# Nanobody design against a Bacteroides protein

The target is a dinitrogenase iron-molybdenum cofactor biosynthesis domain-containing protein from unclassified Bacteroides.

Target sequence, possibly a single domain: MKKIAIPMANRDVCDHFEEFQYFLIYDFENPACIREVIKYPPYPEIEKIPAWLIDNGVTDIIARGIDYHLVKKLNHSKIHVFVGAKKKNPEFLVMDFLNKNLETDEQMCY

Starting nanobody, numbered sequentially along the chain: DVQLQASGGGSVQAGGSLRLSCVASQNLLLFEIIGWYRQVPGSQRERVALISGDTKIFAGSVEGRFTISRDNAKNSIYLQMNNLKPEDSAVYYCRAVRRKEYWGQGTQVTVSS

In silico complex, binder last:
């Protein structure tokens, strides 16, 4: 049902979306037993990332800083973006999402 | 201060099973996330299986083969590893997080083909 993607660099959630090296994708088909998968986009070009996320079935993104135009493009593709998440290990962000406690900050959209 | 003692590693042939245990020096209910990571020499530690409240998170590579459980009376978490593959060979570390993270000393798992 829901699949959440988190952009990662150097084992941390990216401070800026475009700095990604890979994505962690969390599959919530069974919310009691979440599957975490590491995915490397085959292309580094940011403009190809929305289509790639769609192909991987992503429904939501948890990000920190992210370009406003990219958010609009993702929203057009029916991908919701949580902007300005706290700098935490990704498993904590996933738990915040599940507990409906995920904090966001619209000002980190640039 | 929290201490974590990991045990149960060993050598098995592919297709075998092992059960890892991790005993905490404090009540497990104090931790937000507890679980297991693994590391192959030259690589970074990777998440294997975690528990937070009633929710479990598994690496996709182990889903359906590994299960994680806890026994709050014994302050212990367990990782049951079935259908082991050579790719599962690693040092397995237990981890617990409250205000800061705490790591066990690791237990070696070796799976031969």
């Amino acid at each position: 049902m829901k699949k959440i993607a988190i952009p990662m660099a150097n084992r941390d959630v990216c401070d800026h979306f475009e700095e990604f090296q890979y994505f962690l994708i969390y599959d919530f088909e069974n919310p009691a037993c979440i599957r975490e998968v590491i995915k490397y986009p085959p292309y580094p070009e940011i403009e190809k990332i929305p289509a790639w996320l769609i192909d991987n079935g992503v429904t939501d993104i948890i990000a920190r800083g992210i370009d406003y135009h990219l958010v609009k493009k993702l929203n057009h593709s029916k991908i919701h973006v949580f902007v300005g998440a706290k700098k935490k290990n990704p498993e904590f962000l996933v738990m915040d999402f599940l507990n409906k406690n995920l904090e966001t900050d619209e000002q980190m959209c640039y | 201060d929290v201490q974590l003692q990991a045990s149960g590693g060993g050598s098995v042939q592919a297709g075998g099973s092992l059960r890892l245990s991790c005993v905490a020096s404090q009540n497990l209910l104090l931790f937000e996330i507890i679980g297991w990571y693994r590391q192959v020499p030259g690589s970074q530690r990777e998440r294997v299986a975690l528990i937070s409240g009633d929710t479990k998170i598994f690496a996709g590579s182990v889903e359906g083969r590994f299960t994680i459980s806890r026994d709050n009376a014994k302050n212990s978490i367990y990782l049951q590893m079935n259908n082991l593959k050579p790719e599962d060979s690693a040092v397995y570390y237990c981890r617990a997080v409250r205000r800061k993270e705490y790591w066990g000393q690791g237990t070696q798992v070796t799976v031969s083909s």

All structures and binding outcomes here are computer predictions, judged by a model's score for the interface, and none is measured.

## Trial 1

I33P, F58P and V97A are made on the starting design, the first reference. Binder Ile33 (CDR1) packs against target Glu91 and Phe92, and Val97 (CDR3) against Phe92. Phe58 (CDR2) touches target Cys33 and makes backbone hydrogen bonds with Ile34 and Glu36.

The variant is inferior by the score and is dropped. Pro33 keeps only Phe92, Ala97 has no steady contact, and Pro58 loses both backbone bonds. Proline lacks an amide hydrogen, which probably disrupts pairing with the target's strand.

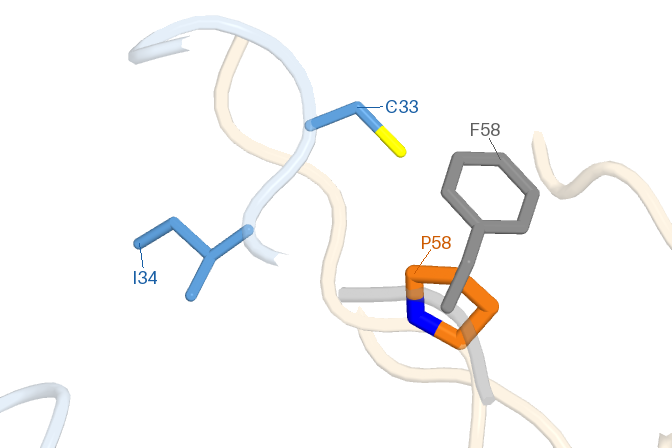
F58P near target Cys33 and Ile34, with the old side chain gray, the new one orange and target residues blue. These views use one predicted model apiece and draw its polar contacts as dashes; the text counts only contacts that most of the models share.

## Trial 2

S52G, K56M and F58Y all fall in CDR2. Ser52 rests on target Met95, Lys56 bonds backbone to backbone with target Ala32 and Ile34, and Phe58 pairs with the same strand.

This design is superior by the score and becomes the reference. Met56 and Tyr58 preserve the backbone bonds, while Gly52 only grazes Met95. Binder Ile33 gains Met95, and Thr55 shifts from Met95 to Leu98. Repacking against the target's helix may help, but no mutation is isolated.

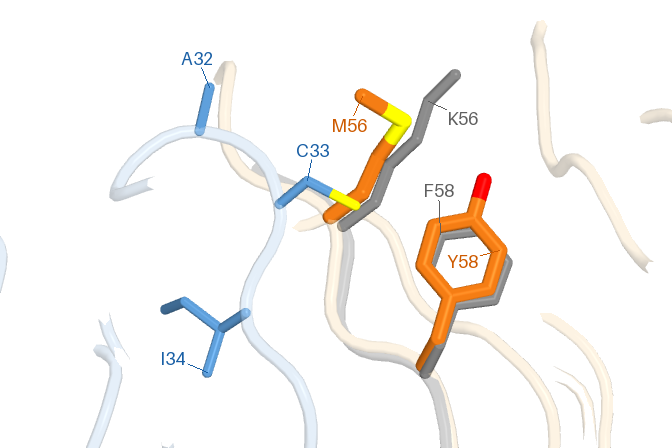
F58Y and K56M beside target Ala32, Cys33 and Ile34.

## Trial 3

The mutations are I33L, T55I and M56P. Binder Ile33 touches target Glu91, Phe92 and Met95, Thr55 touches Ile34 and Leu98, and Met56 bonds to the backbone of Ala32 and Ile34.

The score rates the variant superior, so all three carry forward. Leu33 retains Glu91 and Phe92, and Ile55 packs on Ala32 and Ile34. Pro56 gives up the Ala32 bond but keeps the Ile34 bond and meets target Cys33. A more hydrophobic, stiffer CDR2 plausibly suits this nonpolar patch.

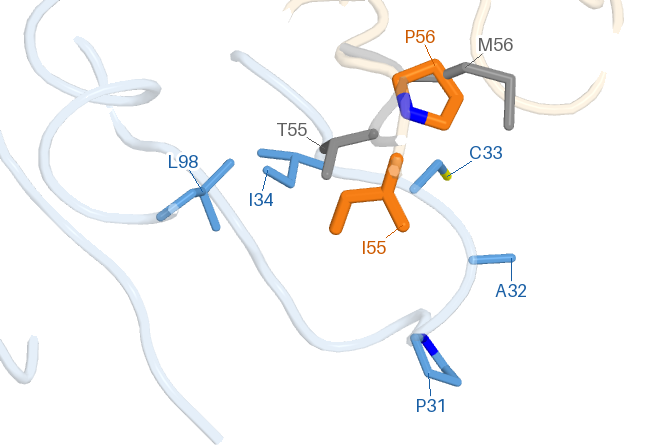
T55I and M56P with target Ala32, Cys33, Ile34 and Leu98.

## Trial 4

I51A and G52D alter neighbors in CDR2. Ile51 has no steady target contact, and Gly52 lightly brushes target Met95.

The result is far inferior, leaving the reference unchanged. No reliable complex is predicted. Aspartate may put a charge against nonpolar surface, while shortening Ile51 could weaken the nanobody's own packing.

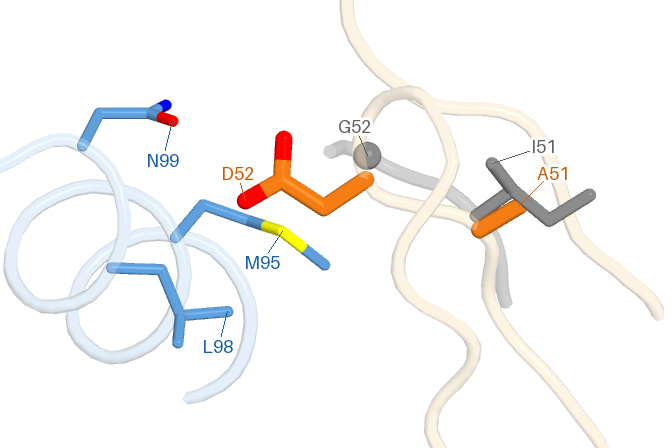
G52D and I51A, laid onto the reference pose, near target Met95, Leu98 and Asn99.

## Trial 5

P56V, I57W and V97M come together. Binder Pro56 contacts target Cys33 and Ile34, Ile57 nestles against Tyr26, Ile34 and Met95, and Val97 touches Phe92.

By the score this variant is far inferior, and it is discarded. Its placement on the target is uncertain. Tryptophan may be too large for the space between the target's strands and helix, though either other mutation could contribute.

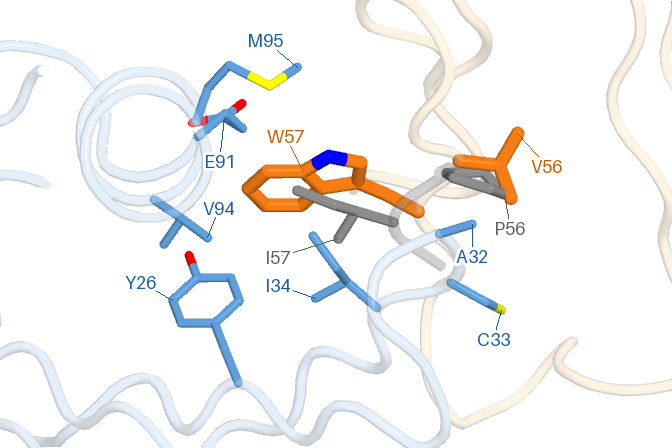
I57W and P56V among target Tyr26, Cys33, Ile34 and Met95.

## Trial 6

This trial combines G52A, P56V and V97I. Binder Gly52 skims target Met95, Pro56 lies along Cys33 and Ile34, and Val97 meets Phe92.

The reference stays, as the variant scores far inferior. The model settles on no dependable pose. Losing proline's constraint is one possible cause, but the contacts do not explain so large a fall.

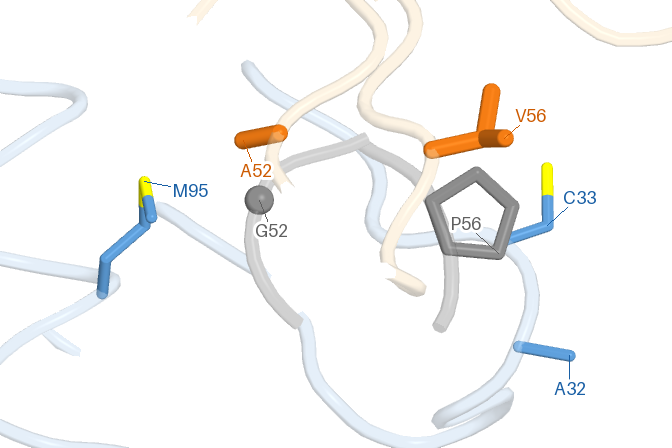
P56V and G52A near target Ala32, Cys33 and Met95.

## Trial 7

L33A, I57V and A59G each shorten a binder side chain. Leu33 packs on target Glu91 and Phe92, Ile57 on Tyr26, Ile34 and Met95, and Ala59 just reaches Glu36.

The set proves far inferior and is not kept. No convincing binding arrangement emerges. Trimming two packing residues may leave gaps, and glycine could loosen the paired strand.

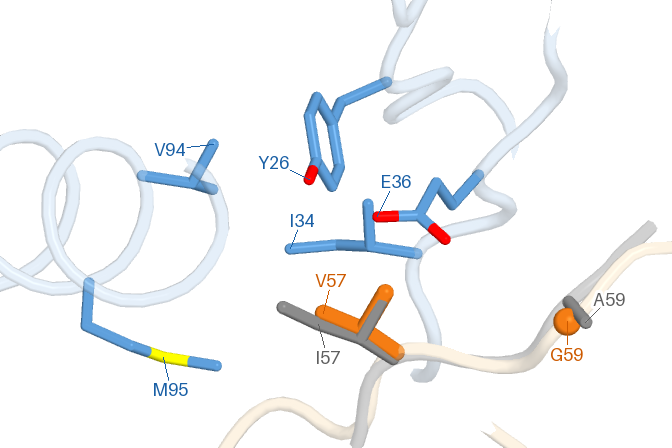
I57V and A59G with target Tyr26, Ile34, Glu36 and Met95.

## Trial 8

L50N, G53Y and R95S are tested next. Binder Leu50 packs against target Glu91, Arg95 in CDR3 forms a salt bridge with that glutamate, and Gly53 grazes Met95.

Far inferior by the score, the variant is set aside. Asn50 hardly reaches Glu91, and neither Tyr53 nor Ser95 holds a steady contact. The likely cost is that Glu91 loses both a countercharge and a packing partner.

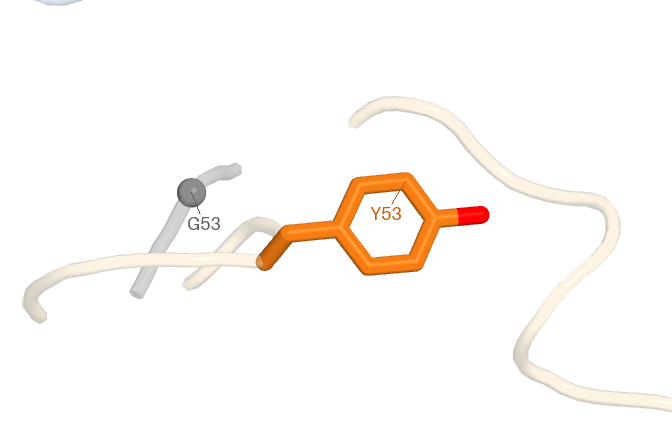
G53Y, with the old binder laid onto the new pose and no target residue close enough to draw.

## Trial 9

The mutations are L33M, G52K and I55V. Binder Leu33 sits on target Glu91 and Phe92, Gly52 is near Met95, and Ile55 covers Ala32 and Ile34.

The score places this far inferior to the reference, which stands. The predicted docking is unreliable. Lysine's charge may suit the surface around Met95 poorly, although its effect cannot be separated from the others.

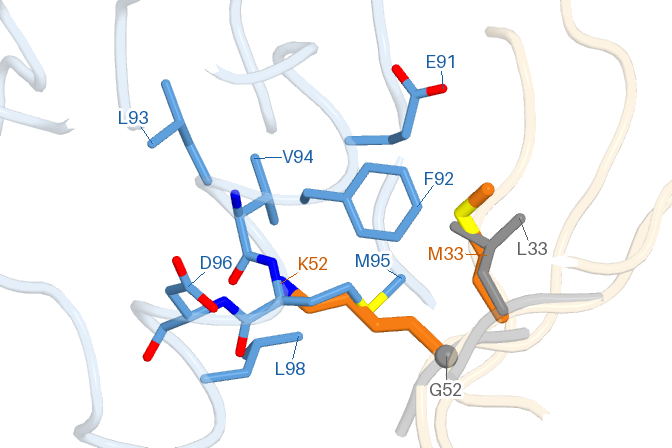
L33M and G52K, laid onto the reference pose, near target Glu91, Phe92, Met95 and Leu98.

## Trial 10

G53L and I55L put two leucines into CDR2. Gly53 has only a glancing contact with target Met95, and Ile55 packs on Ala32 and Ile34.

The variant is about level by the score, and the reference is retained. Leu55 makes the same contacts as isoleucine, and Leu53 still scarcely meets Met95. The added bulk apparently finds little to pack against.

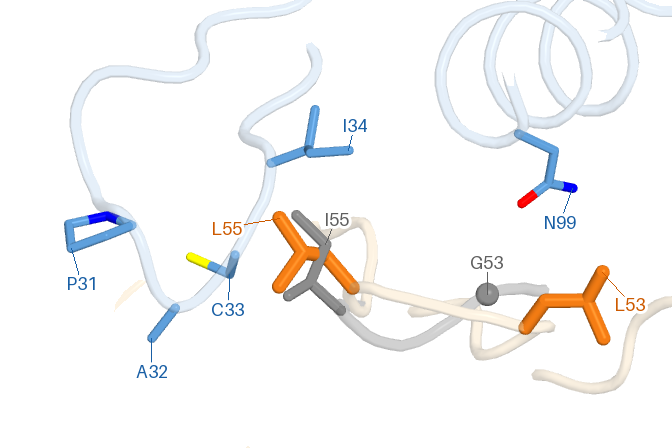
I55L and G53L near target Ala32, Ile34 and Asn99.

## Trial 11

G53W and I57F introduce aromatic rings. Binder Gly53 brushes target Met95, while Ile57 packs among Tyr26, Ile34 and Met95.

This pair is far inferior and goes no further. The model cannot place it with confidence. As with tryptophan at 57, a ring may fit the site badly, but Trp53 could also be responsible.

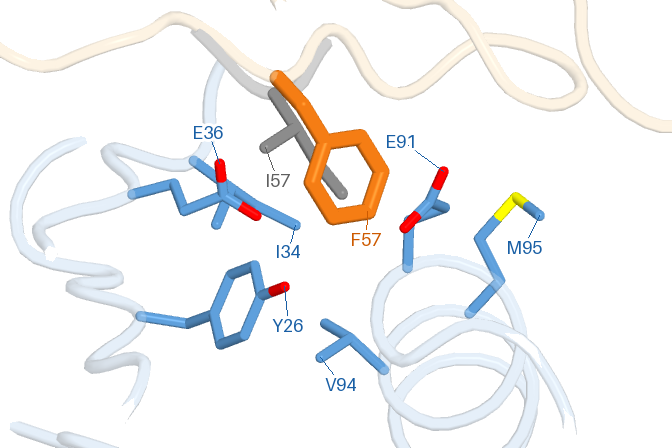
I57F among target Tyr26, Ile34, Val94 and Met95.

## Trial 12

L33W, P56Y and V97I touch all three CDRs. Leu33 contacts target Glu91 and Phe92, Pro56 contacts Cys33 and Ile34, and Val97 contacts Phe92.

The outcome is far inferior by the score, so the reference holds. No trustworthy pose is found. Enlarging both neighbors of Phe92 might crowd it, and CDR2 again loses its proline.

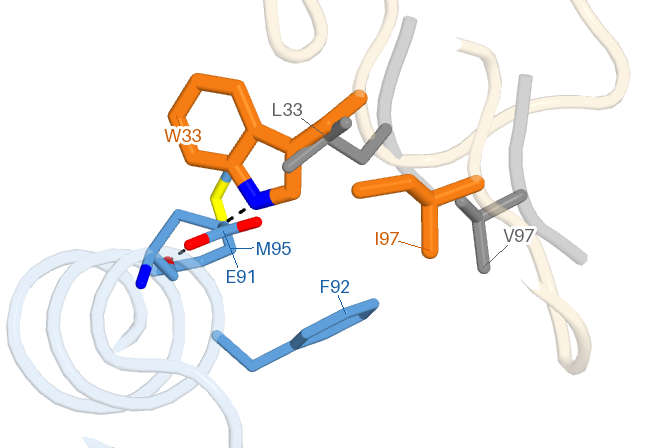
L33W and V97I around target Glu91, Phe92 and Met95.

## Trial 13

G52A, Y58W and A59I enlarge three CDR2 residues. Tyr58 packs on target Cys33 and bonds to the backbone of Ile34 and Glu36. Gly52 and Ala59 lightly touch target Met95 and Glu36, respectively.

The variant is rejected as far inferior. Its binding mode is unresolved. Extra bulk at 58 and 59 could keep the two backbones from pairing.

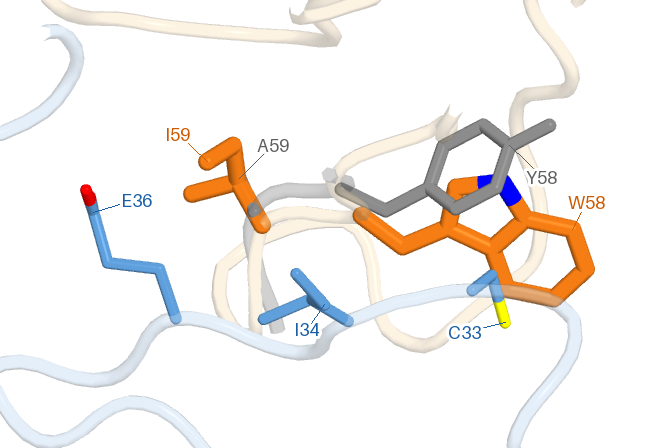
Y58W and A59I along target Cys33, Ile34 and Glu36.

## Trial 14

E32W and R95Y replace two charged binder residues. Glu32 in CDR1 grazes target Phe92, and Arg95 makes its salt bridge to target Glu91.

Scoring far inferior, this design is also dropped. No well-defined complex results. Tyrosine cannot balance the charge of Glu91, which fits trial 8, though Trp32 may share the blame.

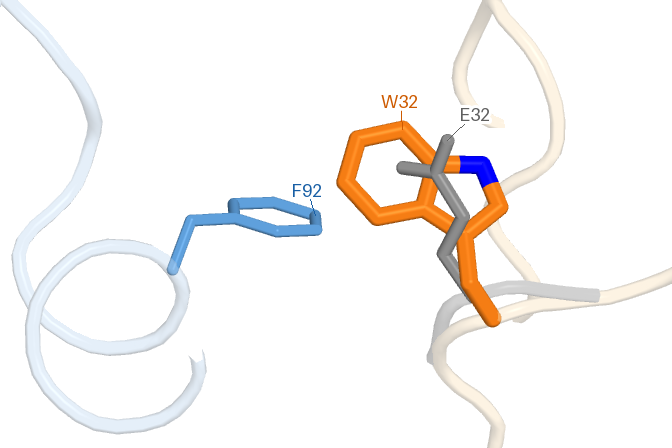
E32W, laid onto the reference pose, beside target Phe92.

## Trial 15

L33P, L50M and G53A face the target's helix. Binder Leu33 packs on Glu91 and Phe92, Leu50 on Glu91, and Gly53 skims Met95.

The score is far inferior, and the reference remains. The pose is too uncertain to read contacts from. Proline at 33 lost Glu91 in trial 1, so poorer packing around that glutamate is a reasonable guess.

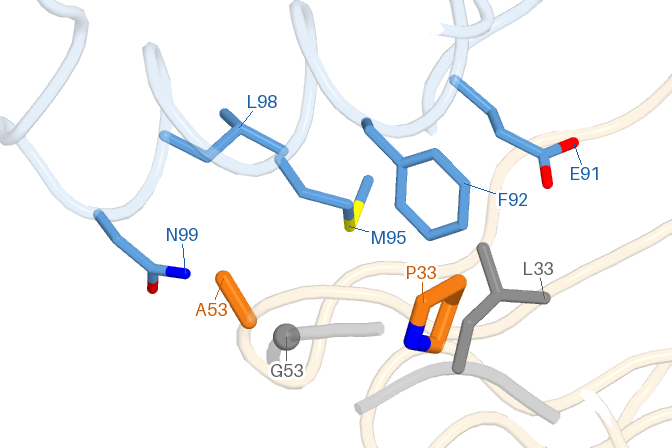
L33P and G53A near target Glu91, Phe92, Met95 and Leu98.

## Trial 16

L33I restores the starting residue in CDR1, and P56L changes CDR2. Leu33 touches target Glu91 and Phe92, while Pro56 packs on Cys33 and bonds to the Ile34 backbone.

The pair comes out far inferior and is not adopted. Yet binder Ile33 adds target Met95, Ile55 adds Met95 and Leu98, and Leu56 regains the Ala32 bond while losing Cys33. These contacts do not explain the drop, though proline's rigidity may matter in this version of the loop.

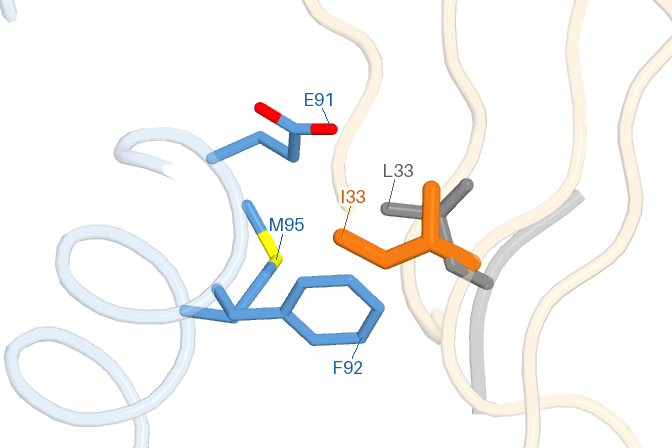
L33I against target Glu91, Phe92 and Met95.

## Trial 17

The mutations are G52I and V97H. Binder Gly52 makes only faint contact with target Met95, and Val97 packs against Phe92.

Superior by the score, this variant becomes the reference. Ile52 packs on Met95 and Leu98, and binder Ile55 also reaches Leu98. His97 keeps Phe92, which Leu33 now loses. Isoleucine probably fills out a hydrophobic cluster on the helix, and histidine offers a ring to Phe92, but their shares are unknown.

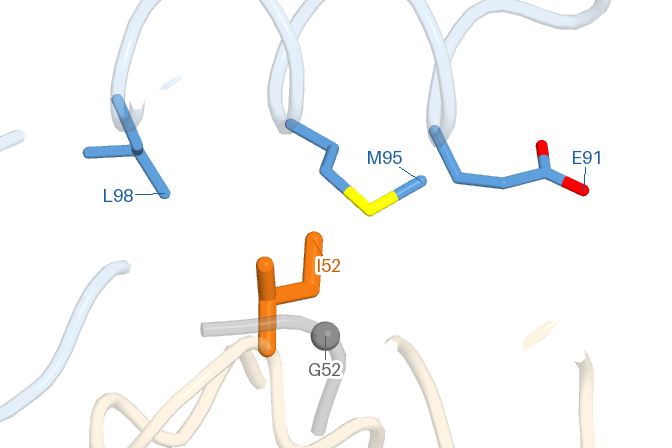
G52I with target Glu91, Met95 and Leu98.

## Trial 18

I52M, A59N and R95Y are applied to the new reference. Binder Ile52 packs on target Met95 and Leu98, Ala59 brushes Glu36, and Arg95 pairs with Glu91.

The variant is far inferior by the score and is discarded. Met52 trades Leu98 for Val94, and Asn59 still only brushes Glu36. Tyr95 hardly meets Glu91, which also loses its hydrogen bond from binder Tyr37. Binder Ile55 and Ile57 let go of Leu98 and Tyr26, respectively. Both the polar network and the hydrophobic packing appear to suffer.

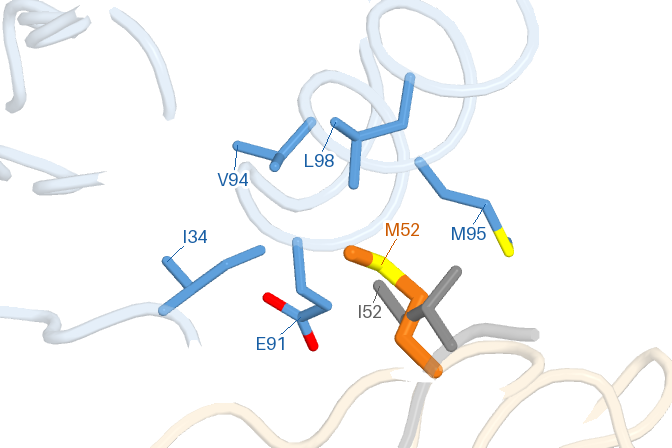
I52M near target Val94, Met95 and Leu98.

## Trial 19

I55F, P56L and I57Y change consecutive CDR2 residues. Ile55 packs on target Ile34 and Leu98, Pro56 contacts Cys33 and Ile34, and Ile57 packs on Tyr26 and Ile34.

The score marks this far inferior, and the reference is kept. No credible pose is obtained. Two rings may overfill the space around target Ile34, and the proline is lost as well.

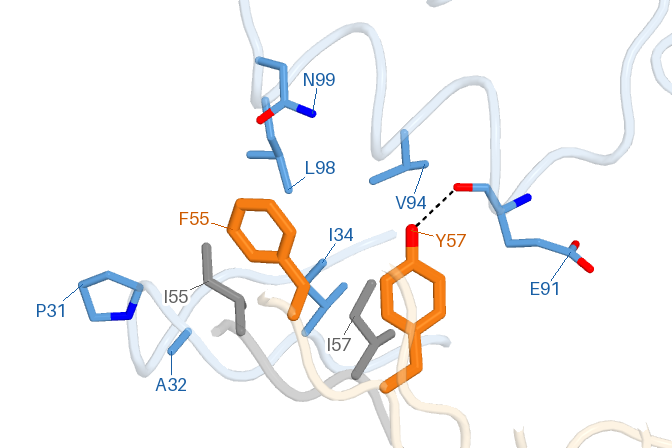
I57Y and I55F near target Ala32, Ile34, Val94 and Leu98.

## The best design

The design from trial 17 is the best overall, far superior to the start by the score and with a confidently predicted interface. It carries I33L, S52I, T55I, K56P, F58Y and V97H.

Final sequence: DVQLQASGGGSVQAGGSLRLSCVASQNLLLFELIGWYRQVPGSQRERVALIIGDIPIYAGSVEGRFTISRDNAKNSIYLQMNNLKPEDSAVYYCRAHRRKEYWGQGTQVTVSS

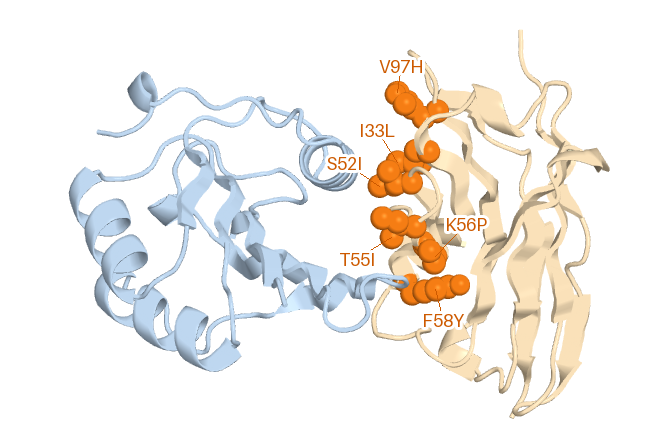
The final complex, with the target pale blue, the binder pale orange and side chains that differ from the start as orange spheres.

## What this target wants

The predictions favor a CDR2 that pairs with the target's strand. Binder Pro56, Tyr58 and Gly60 make backbone hydrogen bonds to target Ile34 and Glu36. Proline suits 56 despite costing a bond, whereas at 58 it accompanies loss of pairing, and tyrosine or phenylalanine is preferred there.

Beside this strand, the models favor branched aliphatic side chains: Ile52 on target Met95 and Leu98, isoleucine or leucine at 55 against Ile34, and Ile57 on Tyr26 and Ile34. Binder His97 covers target Phe92.

Target Glu91 is the polar center. It takes salt bridges from binder Arg47 and Arg95, a hydrogen bond from Tyr37, and packing from Leu33 and Leu50. The framework also holds target Glu36 through Arg47, Arg11 through Gln44 and Arg45, and Arg35 through Glu63, though these binder positions are never varied.

The predictions disfavor replacing binder Arg95 or Pro56, placing a charge at 52, putting rings or valine at 57, and using alanine or proline at 33. Every trial changes several residues, so these preferences are inferences from combinations.